A minibinder for an archaeal TATA-box-binding protein

The target is the TATA-box-binding protein of a Methanosarcinales archaeon.

Target sequence: MIELKIENVVASTKISEGFDLKQLESELSNVRKSKKRFPGLIYRIEEPKAAVLIFASGKVVCTGAQNVEDVEIVLNTMKNDIKKIGIEVKENTKIKVHNIVASVDMGTELNLNKIASGLGLENVEYEPEQFPGVICRTEDPKSVILIFGSGKLVVTGSPSVETCKKSVENIKQQLEGLGLL

Starting binder sequence: MSFSFVKILYKHLKDDDDEDEDVIYLSVFFTLKALRAVKGLSKETLKKMLKSISNGDFKEFIEELFEEFVK

Nothing here is measured: all structures and effects on binding are computed predictions.

1. The first trial makes the binder mutations F30N and F58G. Next to the starting design, this variant is predicted to bind better. In helix 2, F30 lies against target N8, T63 and G64; the smaller N30 keeps the N8 contact and hydrogen-bonds to T63, suggesting that an amide suits this polar patch. In helix 4, position 58 goes from no steady contact to grazing target R37. Neither mutation is tested alone, and both carry forward in the new running best.

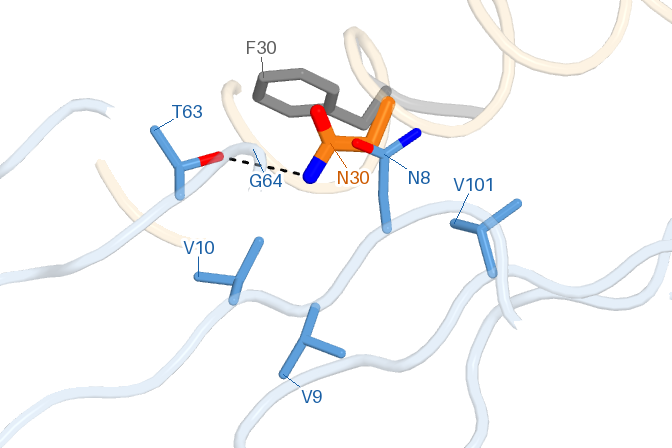
F30N beside target N8, T63 and G64, with the old side chain gray, the new one orange and target residues blue. Dashes in these pictures mark polar contacts in a single prediction; some don't hold up in repeat predictions, and the text doesn't count them.

2. Together, T31Y, A34Y and E60Q are a predicted loss for binding. Y31 spreads over target V101, L146 and V154 and bonds to the V154 backbone, but gives up threonine's hydrogen bond to target T156. Y34 adds a hydrogen bond to target S103, while position 60 shifts from target K36 to R37. Binder L35 and V38 lose their respective contacts with target V154 and F148, so the two rings may be displacing their neighbors on helix 2.

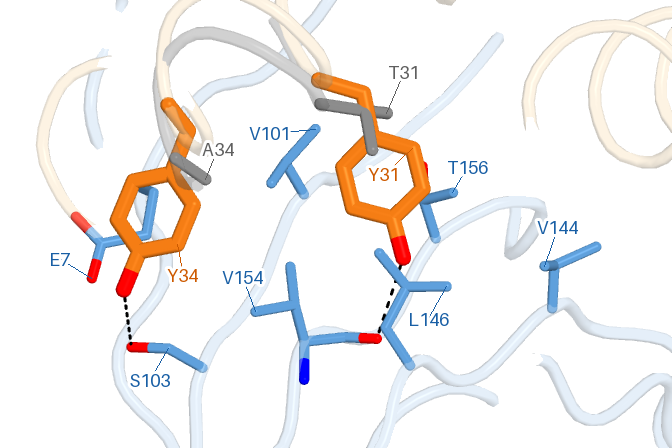
T31Y and A34Y among target E7, V101, S103, V154 and T156.

3. The computed affinity of the D16Y, S27M and T31W variant is lower than that of the running best. Loop position 16 trades a salt bridge with target K142 for contact with P159, and M27 reaches beyond target N99 to V10 and H98. W31 covers target V101 and L146 but no longer hydrogen-bonds to T156. The added nonpolar contact may not repay the polar interactions lost.

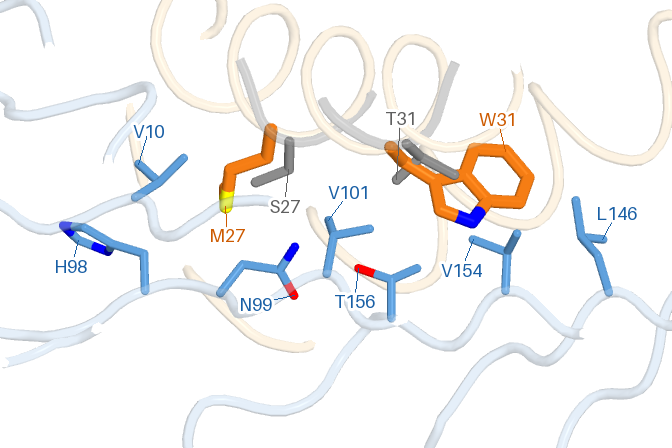
T31W and S27M with target V10, H98, N99, V101, L146 and T156.

4. The variant carrying D16K, L26A and S27L is predicted to be a far weaker binder. K16 cannot keep the salt bridge to target K142, A26 only grazes target V10 and T63 where leucine rests firmly, and L27 extends from target N99 to V10 and H98. Removing hydrophobic bulk at position 26 while adding it at 27 plausibly seats helix 2 less well.

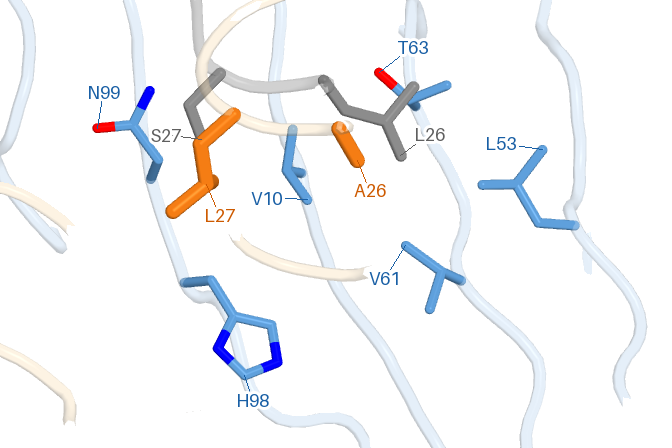
S27L and L26A near target V10, T63, H98 and N99.

5. With S4A and L9Y in helix 1, the binder is expected to underperform the running best. Position 4 makes only glancing contact either way. Y9 keeps leucine's contact with target V144 and adds hydrogen bonds to N99, T156 and the G157 backbone. These gains do not explain the result, although burying polar groups carries a cost that new hydrogen bonds need not repay.

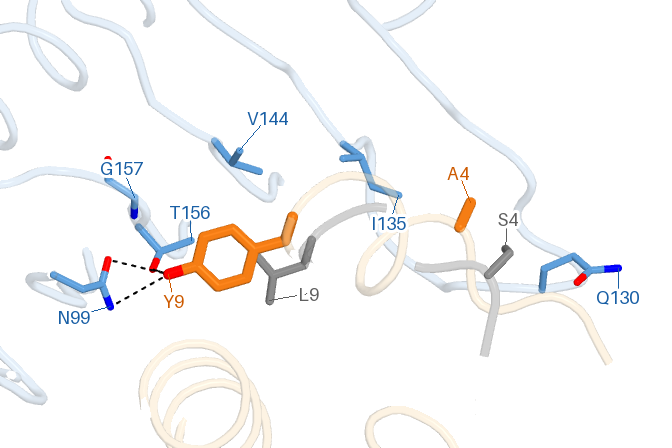
L9Y and S4A with target N99, Q130, I135, V144, T156 and G157.

6. The L26F and D57F mutations seem to do little to predicted binding. F26 leaves target V10 and T63 for L53, while binder F61 loses its own contact with that leucine. F57 exchanges a salt bridge to target R37 for contact with F38 and P39. The trades may roughly cancel, and neither mutation is kept.

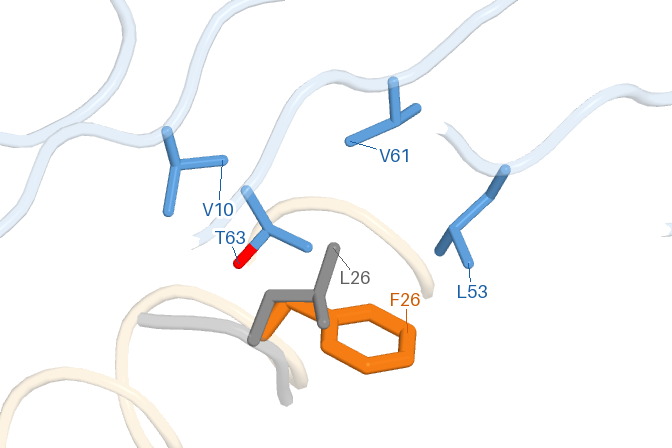
L26F among target V10, L53, V61 and T63.

7. Next to the running best, the L13F and E63D variant is predicted to bind better. Where L13 only brushes target G157, F13 rests against both N99 and G157, perhaps because a flat ring fits well over the backbone that glycine leaves exposed. D63 meets target K36, whereas E63 has no steady partner, and binder L41 gains contact with target F131 and P132. Either mutation may contribute, and both carry forward.

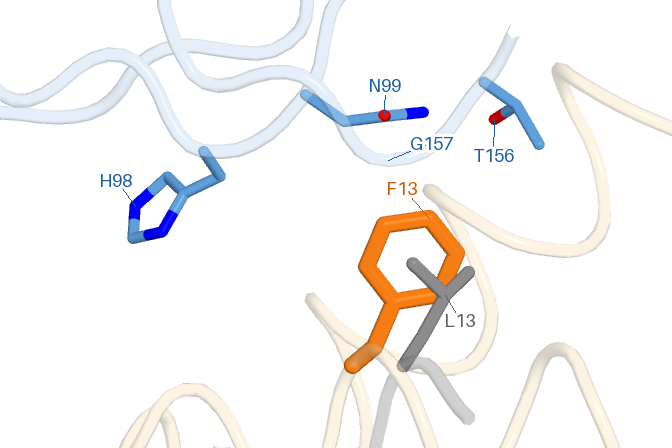
L13F beside target H98, N99, T156 and G157.

8. As modelled, D16K with V23L is essentially a non-event for binding. Binder D16 has no steady partner in the current running best, so lysine breaks no salt bridge, and it forms a hydrogen bond to the backbone of target H98. L23 keeps valine's contact with H98 and also reaches target V61. These modest additions appear tolerated but are not retained.

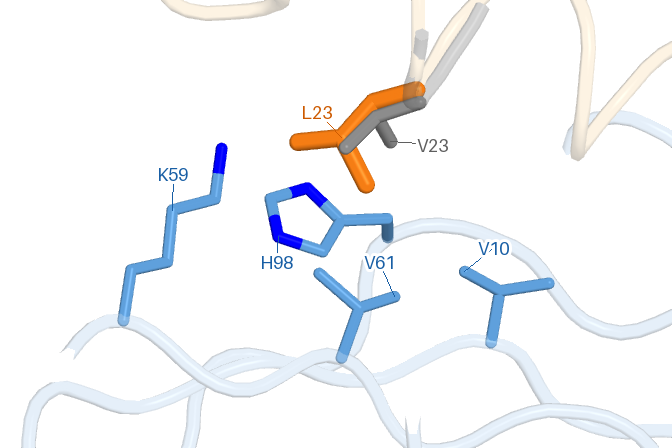
V23L near target V10, K59, V61 and H98.

9. The predicted affinity of the V23H, T31W and E60Y variant is far lower than that of the running best. H23 stays against target H98, and Y60 leans on target K36. W31 again gains hydrophobic contacts at the expense of the hydrogen bond to target T156. In helix 1, binder I8 loses target E125 and I135, and binder H12 loses its bond to the target G157 backbone. The bulky indole may be disturbing the neighboring helix.

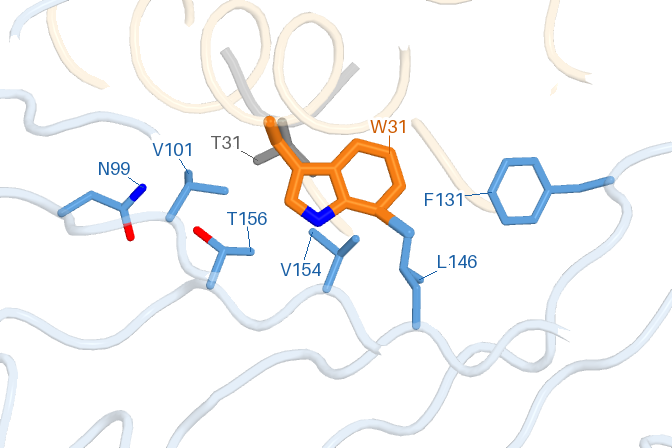
T31W among target V101, L146, V154 and T156.

10. The variant with L26W and A34I is computed to be a much weaker binder. W26 keeps target T63 but swaps V10 for L53, and I34 presses on target E7 and V101, which alanine only skims. Binder V38 and K39 gain contacts, but binder I8, L35 and L41 lose target I135, V154 and F131, respectively. Such scattered changes suggest that the added bulk shifts the binder's seating.

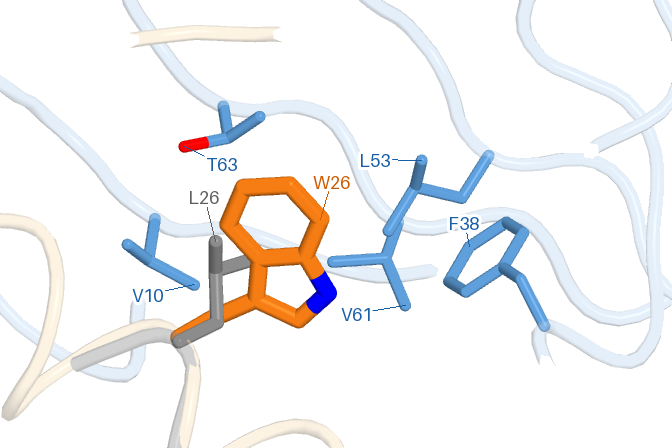
L26W with target V10, F38, L53, V61 and T63.

11. With A37K, L41F and E64I in place, the binder is predicted to outperform the running best. Unlike alanine, binder K37 reaches the target, forming a salt bridge with E7 despite the like charge of target K5 nearby. F41 presents an aromatic ring to leucine's former partners, target F131 and P132. I64 abandons hydrogen bonds to the target backbone at K35 and K36 for nonpolar contact with target F38. Charge pairing and hydrophobic burial may both help, and all three mutations carry forward.

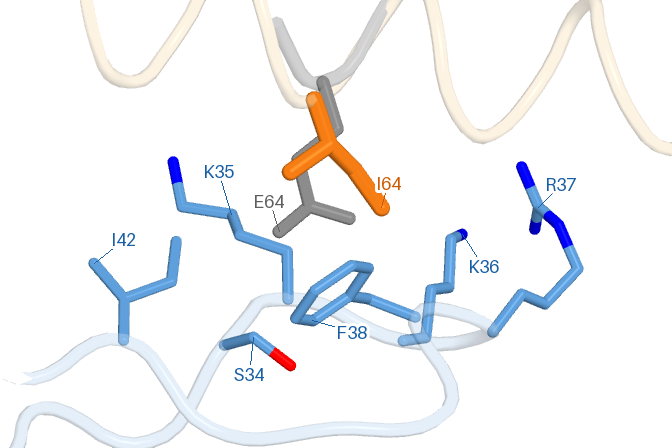
E64I beside target S34, K35, K36 and F38.

12. The L35I and E60D mutations seem to leave modelled binding about where it is. I35 touches the same target cluster as leucine, F131, L146, F148 and V154, which apparently accepts either isomer. The shorter D60 stays against target R37 without the salt bridge, hinting that this bridge is dispensable. The running best stands.

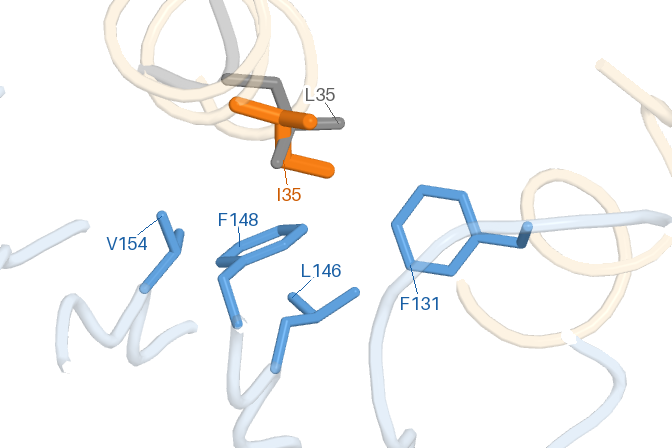
L35I against target F131, L146, F148 and V154.

13. Next to the running best, the I8N and H12M variant is expected to bind about equally well. Binder N8 only skims target E125 and R137 and loses isoleucine's contact with I135. M12 keeps target K142 and V144 but lacks histidine's hydrogen bond to the G157 backbone. This part of helix 1 seems tolerant, though a new salt bridge between binder E68 and target R32 may compensate. Neither mutation is kept.

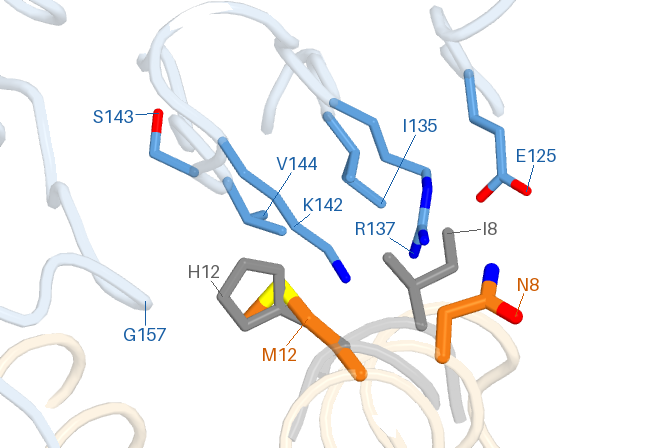
H12M and I8N with target E125, I135, R137, K142, V144 and G157.

14. By prediction, F5I with L26I is neither a clear gain nor a clear loss for binding. I5 retains the ring's contacts with target F131, I135 and L146, so aromaticity appears unnecessary there. I26 holds target V10 and exchanges T63 for V61, preserving a hydrophobic contact of similar size. The running best is unchanged.

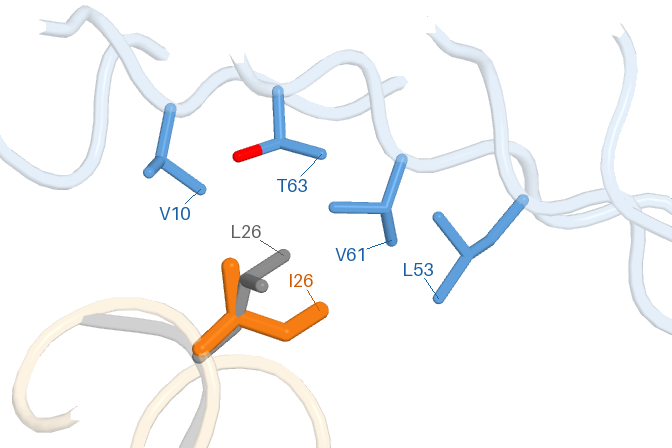
L26I near target V10, L53, V61 and T63.

15. The computed affinity of the L9I and E68Q variant is about the same as that of the running best. I9 touches target V144 more lightly than leucine does. Q68 keeps the contact with target I42 and the backbone hydrogen bond to R44, and replaces the R44 salt bridge with a hydrogen bond. A neutral polar partner may therefore suffice for this arginine. Neither mutation carries forward.

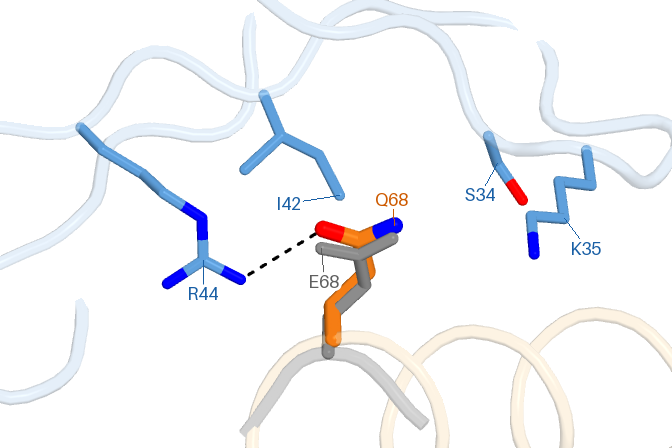
E68Q beside target I42 and R44.

16. The variant with E19Y and I64V is predicted to be a similarly effective binder. Loop position 19 loses its hydrogen bond to target H98 and finds no steady replacement. The shorter V64 lies against target S34 and K36 instead of F38. Neither lost interaction appears essential, and the running best stays.

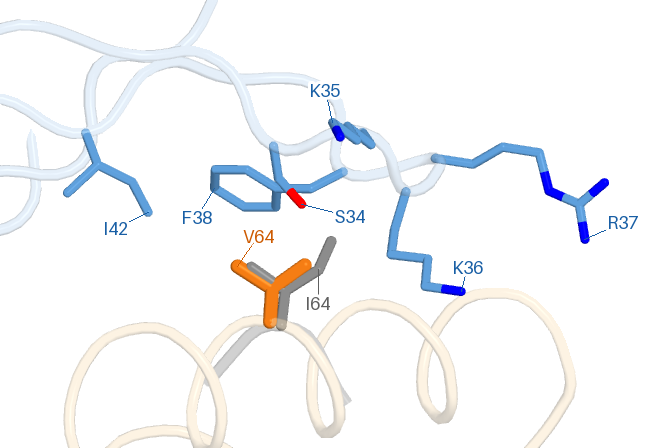
I64V with target S34, K36 and F38.

17. With S4Y, S27V and F61V in place, the binder is predicted to underperform the running best. Y4 finds target E125 where serine has no steady contact, and V27 adds target V10 to its contact with N99. V61 keeps target F38 but no longer reaches L53. Reduced hydrophobic cover at position 61 or crowding at 27 could be responsible, although the L53 contact also disappears in trial 6 without a net penalty.

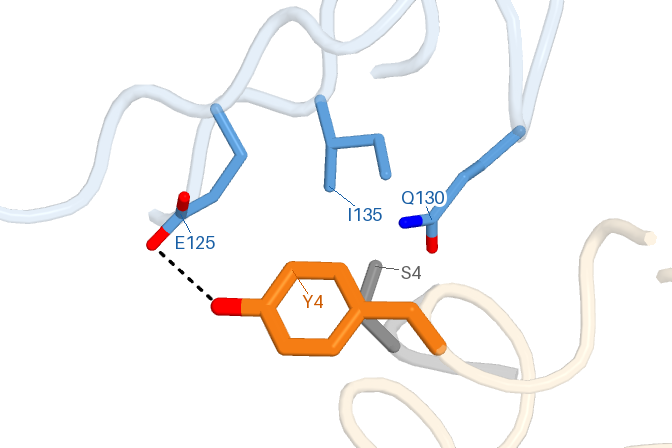
S4Y near target E125, Q130 and I135.

The best design overall comes from trial 11 and carries L13F, F30N, A37K, L41F, F58G, E63D and E64I. It is predicted to bind far better than the starting design, with a confidently modelled interface.

Final binder sequence: MSFSFVKILYKHFKDDDDEDEDVIYLSVFNTLKALRKVKGFSKETLKKMLKSISNGDGKEFIDILFEEFVK

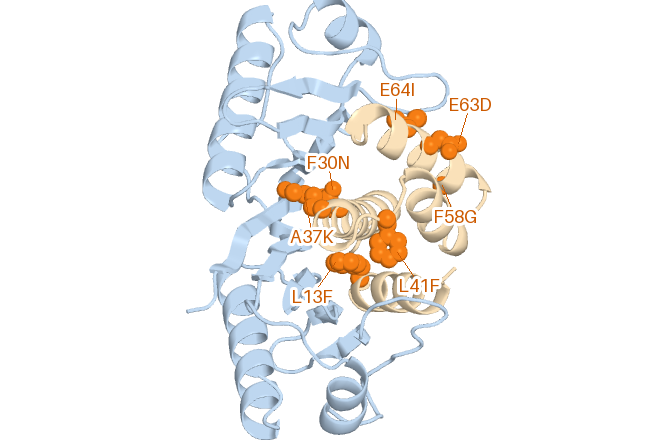
The final complex, with the target pale blue, the binder pale orange and side chains that differ from the start as orange spheres.

The predictions favor a binder that covers the target's nonpolar patches with hydrophobic side chains. Binder F5, L35, V38 and F41 share the surface around target F131, L146, F148 and V154, while binder F61 and I64 cover target F38. Isoleucine appears to serve as well at positions 5 and 35, and valine at 64. The favored combinations also place a ring at binder position 13 against target G157, an amide at 30 against target T63, and a positive charge at 37 against target E7, though none of these is tested alone.

The middle of helix 2 appears least forgiving. Here the predictions favor small residues: serine at 27, threonine at 31 with its hydrogen bond to target T156, and alanine at 34. Every variant that enlarges one of them fares worse, always alongside other mutations. Position 26 accepts leucine, isoleucine or phenylalanine, whereas alanine and tryptophan each accompany a large predicted loss. Tyrosine at 9 and valine at 61 also belong to losing combinations. Above all, the predictions favor keeping the close fit of helix 2 over adding bulk there for the sake of more contacts.